The starting design was an antibody Fv set against a largely helical face of SdhE, an FAD assembly factor from Alphaproteobacteria.

Target sequence: MTSEKLSNRARRLIYQASYTGMKETDLLLGHFAKVHLPDLNDNELDDFEALLKVGDPIIYAWVMEKEPVPMHYNTRVFQLIKKFKKI

Starting design: VH: EVQLQQSGPGLVKPSQTLSLTCAISGDSVSSEDSPWNWIRQSPSRGLEWLGRTYLGWFPSNDYAVSVKSRITINPDTSKNQFSLQLNSVTPEDTAVYYCARLNILEEDRTLRFLMDVWGQGTMVTVSS VL: QAVVTQPASVSGSPGQSITISCTGTSSDILLLNYVSWYQQHPGKAPKLIIYEVSNRASGISYRFSGSKSGNTASLTISGLQAEDEANYYCSSFSYEESFGGGTKVTVL

Folding the sequences together gives this model.
């Protein structure tokens, strides 16, 4: 049964994604975080946090397919982000 | 009830430093739920966000690109206030300056961000 | 360049409904998912009325409603009253807060 209250980790990551980085990436990752992080498990939150640490210009290049994403960043979370951008 | 009280001089000479203070009641400058902002408004530029200070989960200061080289925002936890300093002012910096709270609200199983409380404003004129 | 644009003015008679648009200058529809609206009377600070497109701020009359379609967010004021005469600003979130140029509402 999922708690109605956000975990402290999810709250911190939603804020971090919304208020850091370059404009295009903040719009994407911040909006993604507000929609999806409440429903991610701890492993998926790990994957999202790892993406935030990579840096916004790099993530943007991967999402827009300007550069190939490395295998260990090509997670379910990354695929959700790409789908979120196309929709 | 959260209230913001602004103070500081309304006349500043060109090349000097504009300095304003915003005192907070009913909330804390160090609140994890409240980044604290400065915004200004002039006829030529309209409403313009200047920067924000946050002492919560990830302490940070963020500044608008247009003023980043000249601006400093400092929180003061002992006085429960935060300040704006804008160096090397010109007449283009003439504006009404506002402080404002960004409220981080948990609603509908997510976070919403609201700039819900504003100070009354301080008219600052930059003139010889 | 402004990230969002608004009409300079809108007018209406008491009791009518009026709508103020806020249009993104980019084709990225995520820009307008989280628009806020502010009311400002002369000499006063902006007052938050709508956040995240359609949520009314605490204490705001249900005569104010917000919506979004495509690249345009809208504020609707129904049952227009004299005290609604003010400037209205939309804002969008990105790294920096970005405000529209404002719309003056005149009650005829």
């Amino acid at each position: 049964m999922t708690s109605e209250k956000l975990s402290n980790r999810a709250r911190r990551l939603i804020y971090q994604a919304s208020y850091t980085g370059m404009k295009e990436t903040d719009l994407l990752l911040g909006h993604f975080a507000k929609v999806h992080l409440p429903d991610l498990n701890d492993n998926e939150l790990d994957d999202f946090e790892a993406l935030l640490k990579v840096g916004d210009p790099i993530i943007y290049a991967w999402v827009m397919e300007k550069e190939p994403v490395p295998m260990h960043y090509n997670t379910r979370v990354f695929q959700l982000i790409k789908k979120f951008k196309k929709i | 009830e959260v209230q913001l009280q602004q103070s500081g001089p309304g006349l500043v000479k060109p090349s000097q430093t504009l300095s304003l203070t915003c005192a907070i009641s009913g909330d804390s400058v160090s609140s994890e739920d409240s980044p604290w902002n400065w915004i200004r408004q002039s006829p030529s530029r309209g409403l313009e966000w200047l920067g924000r200070t946050y002492l919560g989960w990830f302490p940070s200061n963020d500044y608008a690109v247009s003023v980043k080289s000249r601006i400093t925002i400092n929180p003061d936890t002992s006085k429960n206030q935060f300040s704006l300093q804008l160096n090397s002012v010109t007449p283009e910096d003439t504006a009404v300056y506002y402080c404002a709270r960004l409220n981080i609200l948990e609603e509908d199983r997510t976070l919403r961000f609201l700039m819900d409380v504003w100070g009354q404003g301080t008219m600052v004129t930059v003139s010889s | 360049q402004a990230v969002v644009t608004q009409p300079a003015s809108v007018s209406g008679s008491p009791g009518q409904s009026i709508t103020i648009s806020c249009t993104g200058t980019s084709s990225d529809i995520l820009l307008l998912n989280y628009v806020s609206w502010y009311q400002q009377h002369p000499g006063k600070a902006p007052k938050l009325i709508i956040y995240e497109v359609s949520n009314r701020a605490s204490g705001i009359s249900y005569r104010f409603s917000g919506s979004k379609s495509g690249n345009t967010a809208s504020l609707t004021i129904s049952g227009l009253q004299a005290e609604d005469e003010a400037n209205y600003y939309c804002s969008s979130f990105s790294y920096e807060e970005s405000f529209g140029g404002g719309t003056k509402v005149t009650v005829l």

Numbering is sequential along each chain, and binder residues are marked heavy or light. The heavy chain covered the target helix carrying Arg11, Tyr15 and Tyr19, with CDR-H3 also reaching target Leu6 and Lys34. The light chain lay over target Leu27, His31 and Lys34. All structures and binding effects here were computed, and would need experiments to confirm them.

## Round 1: heavy 102, 109 and 111

Heavy Leu102Ile/Arg109Asp/Leu111Ile against the target: probable severe impairment. The variant could not be placed reliably. Originally, heavy Leu102 had rested on target Tyr19, heavy Arg109 had paired with target Asp39, and heavy Leu111 had nestled against target Leu6, Arg11 and Ile14. Charge reversal near Asp39 or altered branching at either leucine could have been responsible.

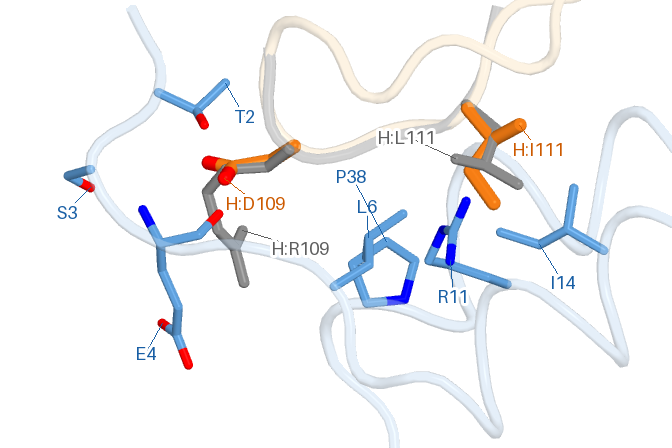
Heavy Leu111Ile/Arg109Asp near target Leu6, Arg11 and Ile14, with old side chains in gray, new ones in orange and target residues in blue. The close-ups each come from a single predicted structure, whose polar contacts are dashed; the text counts only contacts that most of the models share.

## Round 2: heavy 54, 109 and 110

Here's the deal with heavy Tyr54Val/Arg109Met/Thr110Val: it was predicted to bind much worse. No dependable binding geometry emerged. The substitutions removed a ring lying on target Tyr15, the charge facing target Asp39, and the hydroxyl of a threonine that had hydrogen-bonded to the target Lys34 backbone. Their individual costs could not be separated.

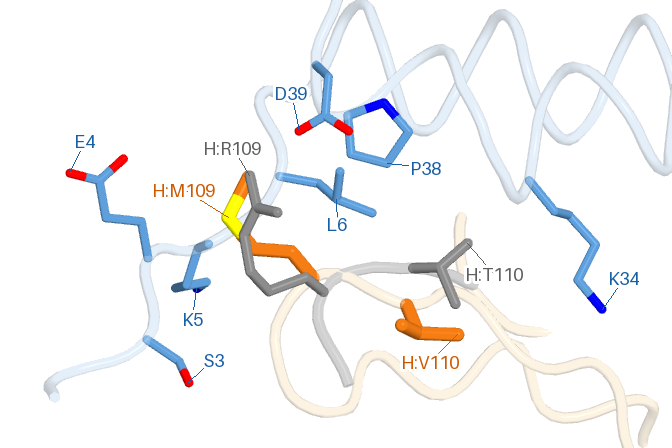
Heavy Arg109Met/Thr110Val near target Lys34, Pro38 and Asp39.

## Round 3: light 28 and 34

Light Asp28Tyr/Tyr34Asn on the binder: predicted binding flat versus the starting design, which stayed. Light Asp28 had only grazed target Leu27, and tyrosine found no lasting contact. Light Asn34 traded packing on target His31 and Lys34 for a hydrogen bond to that lysine, while heavy Leu111 lost its own backbone bond to it. Gains and losses may have cancelled.

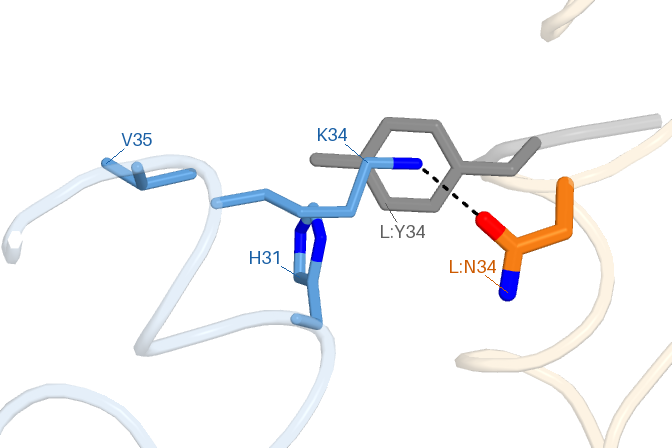
Light Tyr34Asn beside target His31, Lys34 and Val35.

## Round 4: heavy 54 and light 94

The short version for heavy Tyr54His/light Ser94His: likely better binding. This became the working design. Heavy His54 kept a ring against target Tyr15, and light His94 reached target Leu27, where serine had made no stable contact. Nearby, light Asn33 gained a hydrogen bond and packing with target His31, while light Leu30 lost its bond to His31 and its contact with target Leu28. Extra coverage of Leu27 plausibly helped, though neither histidine was tested alone.

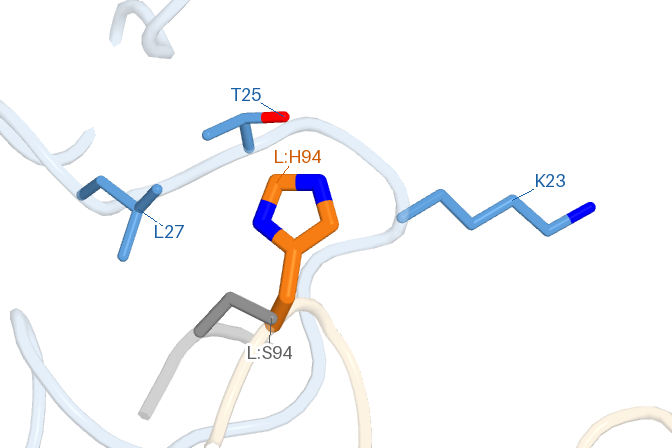
Light Ser94His near target Lys23, Thr25 and Leu27.

## Round 5: heavy 110, light 93 and 97

Heavy Thr110Ile/light Phe93Arg/Glu97Ser against the target: probable impairment. Isoleucine lost the hydrogen bond from heavy 110 to the target Lys34 backbone. Light Arg93 exchanged packing on target Ser18 and Tyr19 for a bond to the Ser18 backbone, and light His94 slipped off target Leu27. Light 97 had no stable contact either way. As in round 2, losing the threonine hydroxyl was one suspect.

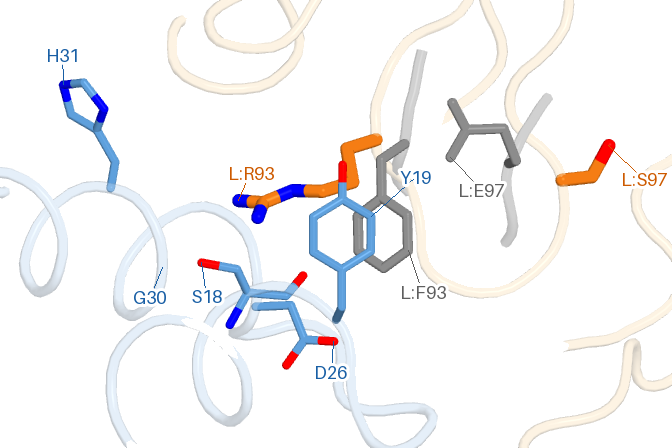
Light Phe93Arg/Glu97Ser with target Ser18, Tyr19 and Asp26.

## Round 6: heavy 111 and light 30

The heavy Leu111Trp/light Leu30Asn variant was predicted to bind the target far worse, and its placement was uncertain. Tryptophan may have been too bulky for the space among target Leu6, Arg11 and Ile14. Asparagine also put a polar group where leucine had covered target Leu27 and His31.

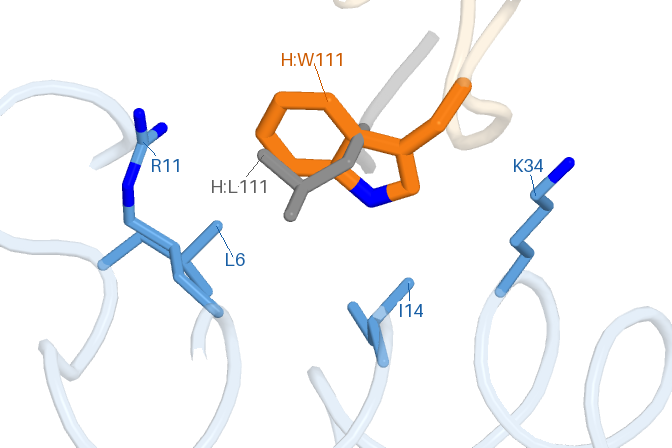
Heavy Leu111Trp among target Leu6, Arg11, Ile14 and Lys34.

## Round 7: heavy 58 and light 34

Heavy Phe58Glu/light Tyr34Glu on the binder: predicted binding up versus the working design, so both were carried forward. Heavy Glu58 replaced packing on target Arg12 and Gln16 with a hydrogen bond to Gln16. Light Glu34, where tyrosine had lain against target Leu27 and Lys34, packed on target His31 and formed a salt bridge with Lys34. Acids probably suited these polar, basic surroundings, and glutamate offered a charge that the asparagine of round 3 lacked.

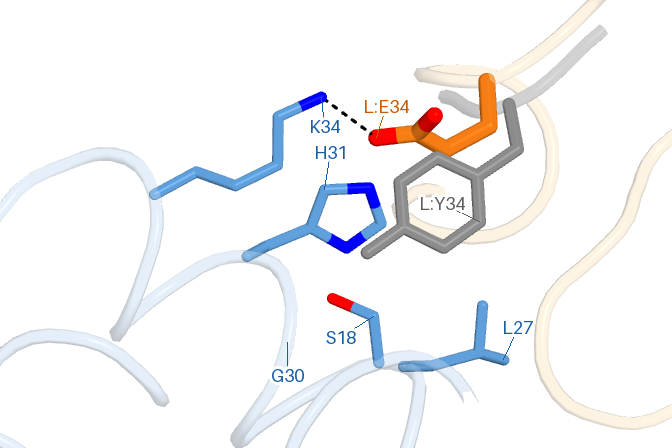
Light Tyr34Glu near target Leu27, His31 and Lys34.

## Round 8: heavy 106 and light 33

In short, for heavy Glu106Ile/light Asn33Phe: likely worse binding. Heavy Ile106 still touched target Leu6, but lost the hydrogen bond to its backbone and the salt bridge with target Arg11. Heavy Glu32 picked up a bridge to Arg11, but heavy Arg112 came close to the like-charged target Lys34. Light Phe33 stayed on target His31, making the missing glutamate the likelier cause.

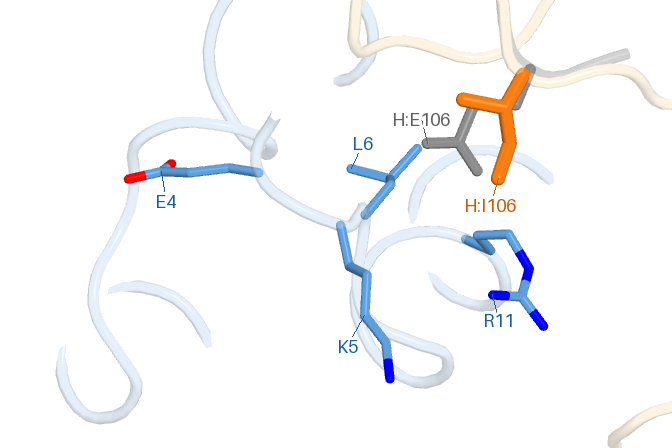
Heavy Glu106Ile beside target Lys5, Leu6 and Arg11.

## Round 9: heavy 111 and 113

Heavy Leu111Ile/Phe113Tyr against the target: probable major impairment. Heavy Ile111 held on to target Leu6 and Ile14 but left Arg11. Heavy Phe113 had touched target Tyr15, Ser18, Tyr19 and Lys34, whereas tyrosine retained only Tyr19. Heavy Thr110 also lost its hydrogen bond. That such conservative substitutions cost so much suggested a tight fit here, with little room for a shifted methyl or an added hydroxyl.

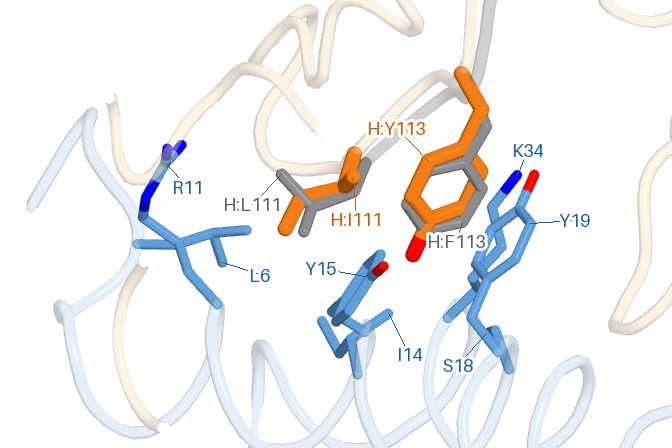
Heavy Leu111Ile/Phe113Tyr near target Leu6, Ile14, Tyr15 and Tyr19.

## Round 10: heavy 35 and 104

Here's how heavy Pro35Val/Ile104Gln went: it was predicted to bind worse. Both original residues had leaned on target Tyr15. Valine still did, but glutamine left the ring and made a backbone hydrogen bond to target Arg11. Bonds from heavy Trp57 to target Asn8, and from heavy Thr110 and Leu111 to target Lys34, disappeared. Thinner nonpolar cover on Tyr15, or loss of proline's rigidity, may have unsettled the loops.

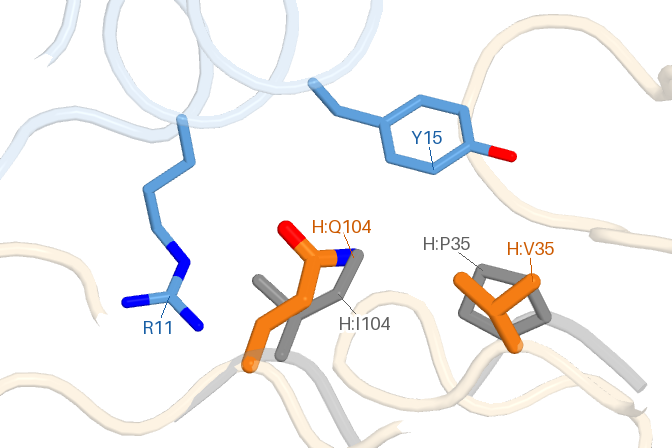
Heavy Ile104Gln/Pro35Val beside target Arg11 and Tyr15.

## Round 11: light 33, 93 and 95

Light Asn33Tyr/Phe93Arg/Tyr95Trp on the binder: predicted binding up, and this became the working design. Light Tyr33 stayed against target His31. Light Arg93 kept phenylalanine's contact with target Tyr19 and added a hydrogen bond to the target Ser18 backbone. The larger ring of light Trp95 extended from Tyr19 to target Asp26. Broader coverage may have helped, but Phe93Arg had also appeared in the weaker prediction of round 5, so its own contribution remained unclear.

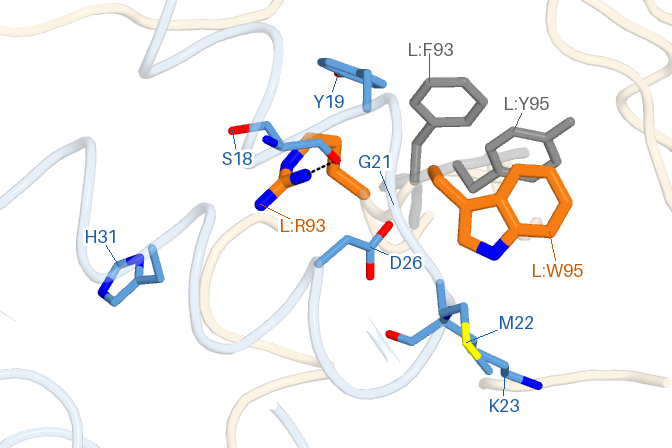
Light Tyr95Trp/Phe93Arg near target Ser18, Tyr19 and Asp26.

## Round 12: heavy 106 and light 30

The short version for heavy Glu106Asp/light Leu30Gly: likely worse binding. The shorter acid preserved both the bridge to target Arg11 and the bond to the target Leu6 backbone, though its packing shifted from Leu6 to Lys5. Glycine gave up leucine's hold on target Leu27 and Leu28, just brushing the former. Uncovering that hydrophobic patch seemed the larger loss.

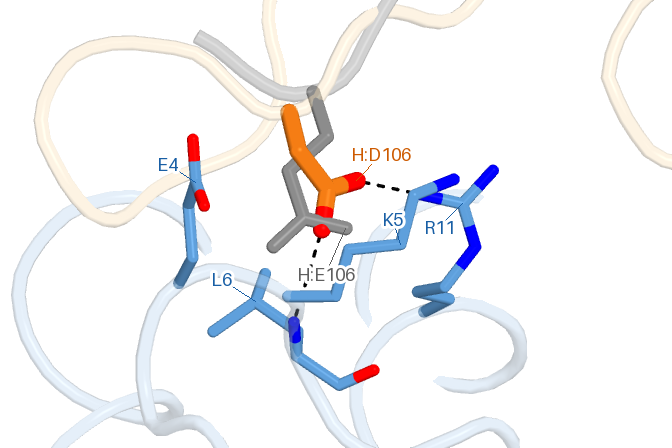
Heavy Glu106Asp beside target Lys5, Leu6 and Arg11.

## Round 13: heavy 60 and light 30

Heavy Ser60Ala/light Leu30Ile against the target: probably a wash, and neither was kept. Heavy Ser60 had only skimmed target Tyr15 and Thr20, so alanine had little to lose. Light Ile30 let go of target Leu28 but still covered Leu27, suggesting that a similar aliphatic side chain was enough here.

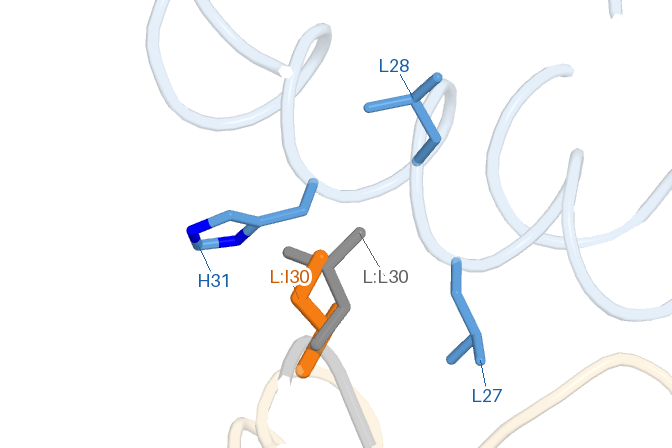
Light Leu30Ile near target Leu27, Leu28 and His31.

## Round 14: heavy 106 and 113, light 30

As for heavy Glu106Gly/Phe113Arg/light Leu30Gly, it was predicted to bind far worse. The model settled on no trustworthy arrangement. The glycines removed the acid facing target Arg11 and the cover over target Leu27 and Leu28, while arginine put a charge where phenylalanine had met target Tyr15, Ser18 and Tyr19. Any of these could have contributed.

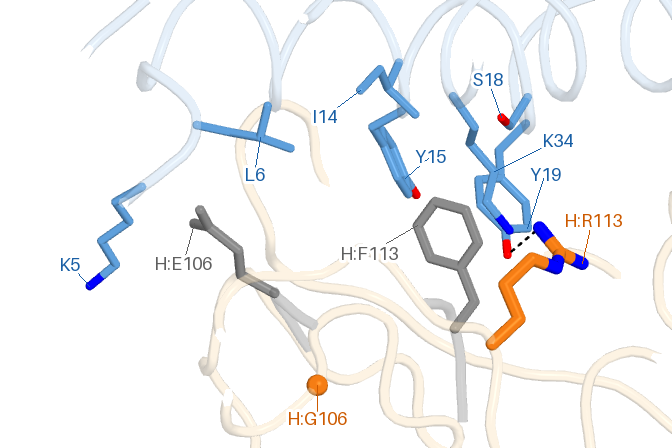
Heavy Phe113Arg/Glu106Gly with target Leu6, Tyr15, Ser18 and Tyr19.

## Round 15: heavy 113, light 30 and 31

Heavy Phe113Trp/light Leu30Tyr/Leu31Phe on the binder: predicted binding down versus the working design. Heavy Trp113 gained target Ile14, Lys34 and a hydrogen bond to Tyr19, but left Tyr15. Light Tyr30 reached target Lys85, and both it and light Phe31 lost target Leu27. The new contacts apparently did not make up for those surrendered at Tyr15 and Leu27.

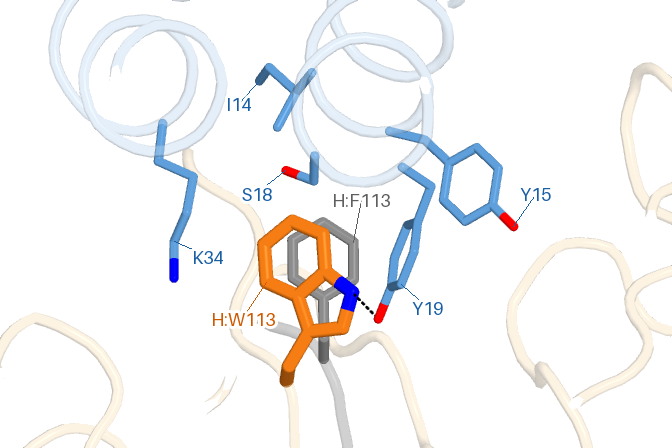
Heavy Phe113Trp among target Ile14, Tyr15, Ser18, Tyr19 and Lys34.

## Round 16: heavy 113, light 52 and 93

In brief, for heavy Phe113Met/light Glu52Asp/Arg93Leu: likely worse binding. Heavy Met113 kept target Tyr15 and Tyr19 and touched Lys34, but lost Ser18. Light Asp52, perhaps too short, lost the salt bridge with target Lys34, and heavy Leu111 lost its bond to that lysine too. Light Leu93 stayed on Tyr19 and bonded to it through its own backbone, giving up the bond to Ser18. A looser hold on Lys34 and Ser18 was a plausible cause.

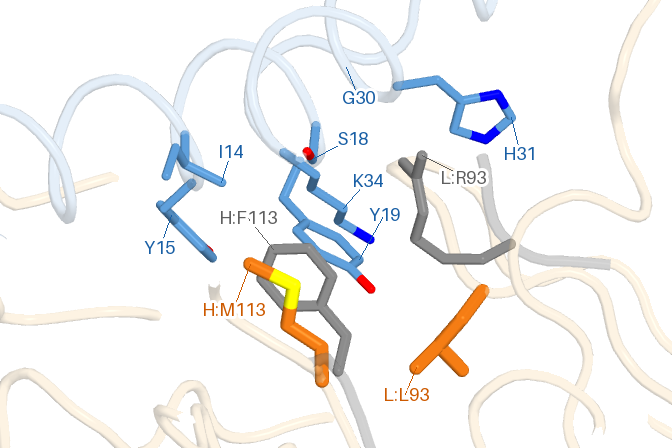
Heavy Phe113Met/light Arg93Leu near target Tyr15, Ser18, Tyr19 and Lys34.

## The final design and the target's preferences

The best design overall came from round 11 and carried heavy Tyr54His/Phe58Glu and light Asn33Tyr/Tyr34Glu/Phe93Arg/Ser94His/Tyr95Trp. It was predicted to bind far better than the start, with moderate confidence in the modelled interface.

Final design: VH: EVQLQQSGPGLVKPSQTLSLTCAISGDSVSSEDSPWNWIRQSPSRGLEWLGRTHLGWEPSNDYAVSVKSRITINPDTSKNQFSLQLNSVTPEDTAVYYCARLNILEEDRTLRFLMDVWGQGTMVTVSS VL: QAVVTQPASVSGSPGQSITISCTGTSSDILLLYEVSWYQQHPGKAPKLIIYEVSNRASGISYRFSGSKSGNTASLTISGLQAEDEANYYCSSRHWEESFGGGTKVTVL

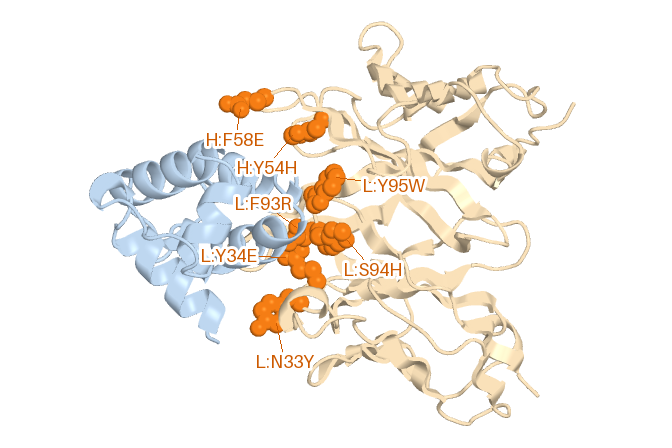
The whole final complex, with the target in pale blue, the binder in pale orange and side chains that differ from the start as orange spheres.

Substitutions always came in groups, so preferences at single positions were inferences. The predictions favored close packing around target Tyr15 and Tyr19, from phenylalanine at heavy 113, nonpolar heavy Pro35, Leu102 and Ile104, and rings at heavy 54, heavy 57 and light 95. They favored leucine at heavy 111 against target Leu6 and Ile14. Over target Leu27 they favored leucine or isoleucine at light 30, supported by light Leu31 and His94, with light Tyr33 on neighboring His31.

Around that packing, the predictions favored acids at heavy 33 and 106 for target Arg11, and glutamates at light 34 and 52 for target Lys34. Hydrogen bonds from heavy Glu58, heavy Thr110 and light Arg93 completed the interface. The things to avoid, going by these predictions, were reshaping heavy 111 or 113, removing the acid at heavy 106 or the hydroxyl at heavy 110, and uncovering target Tyr15 or Leu27.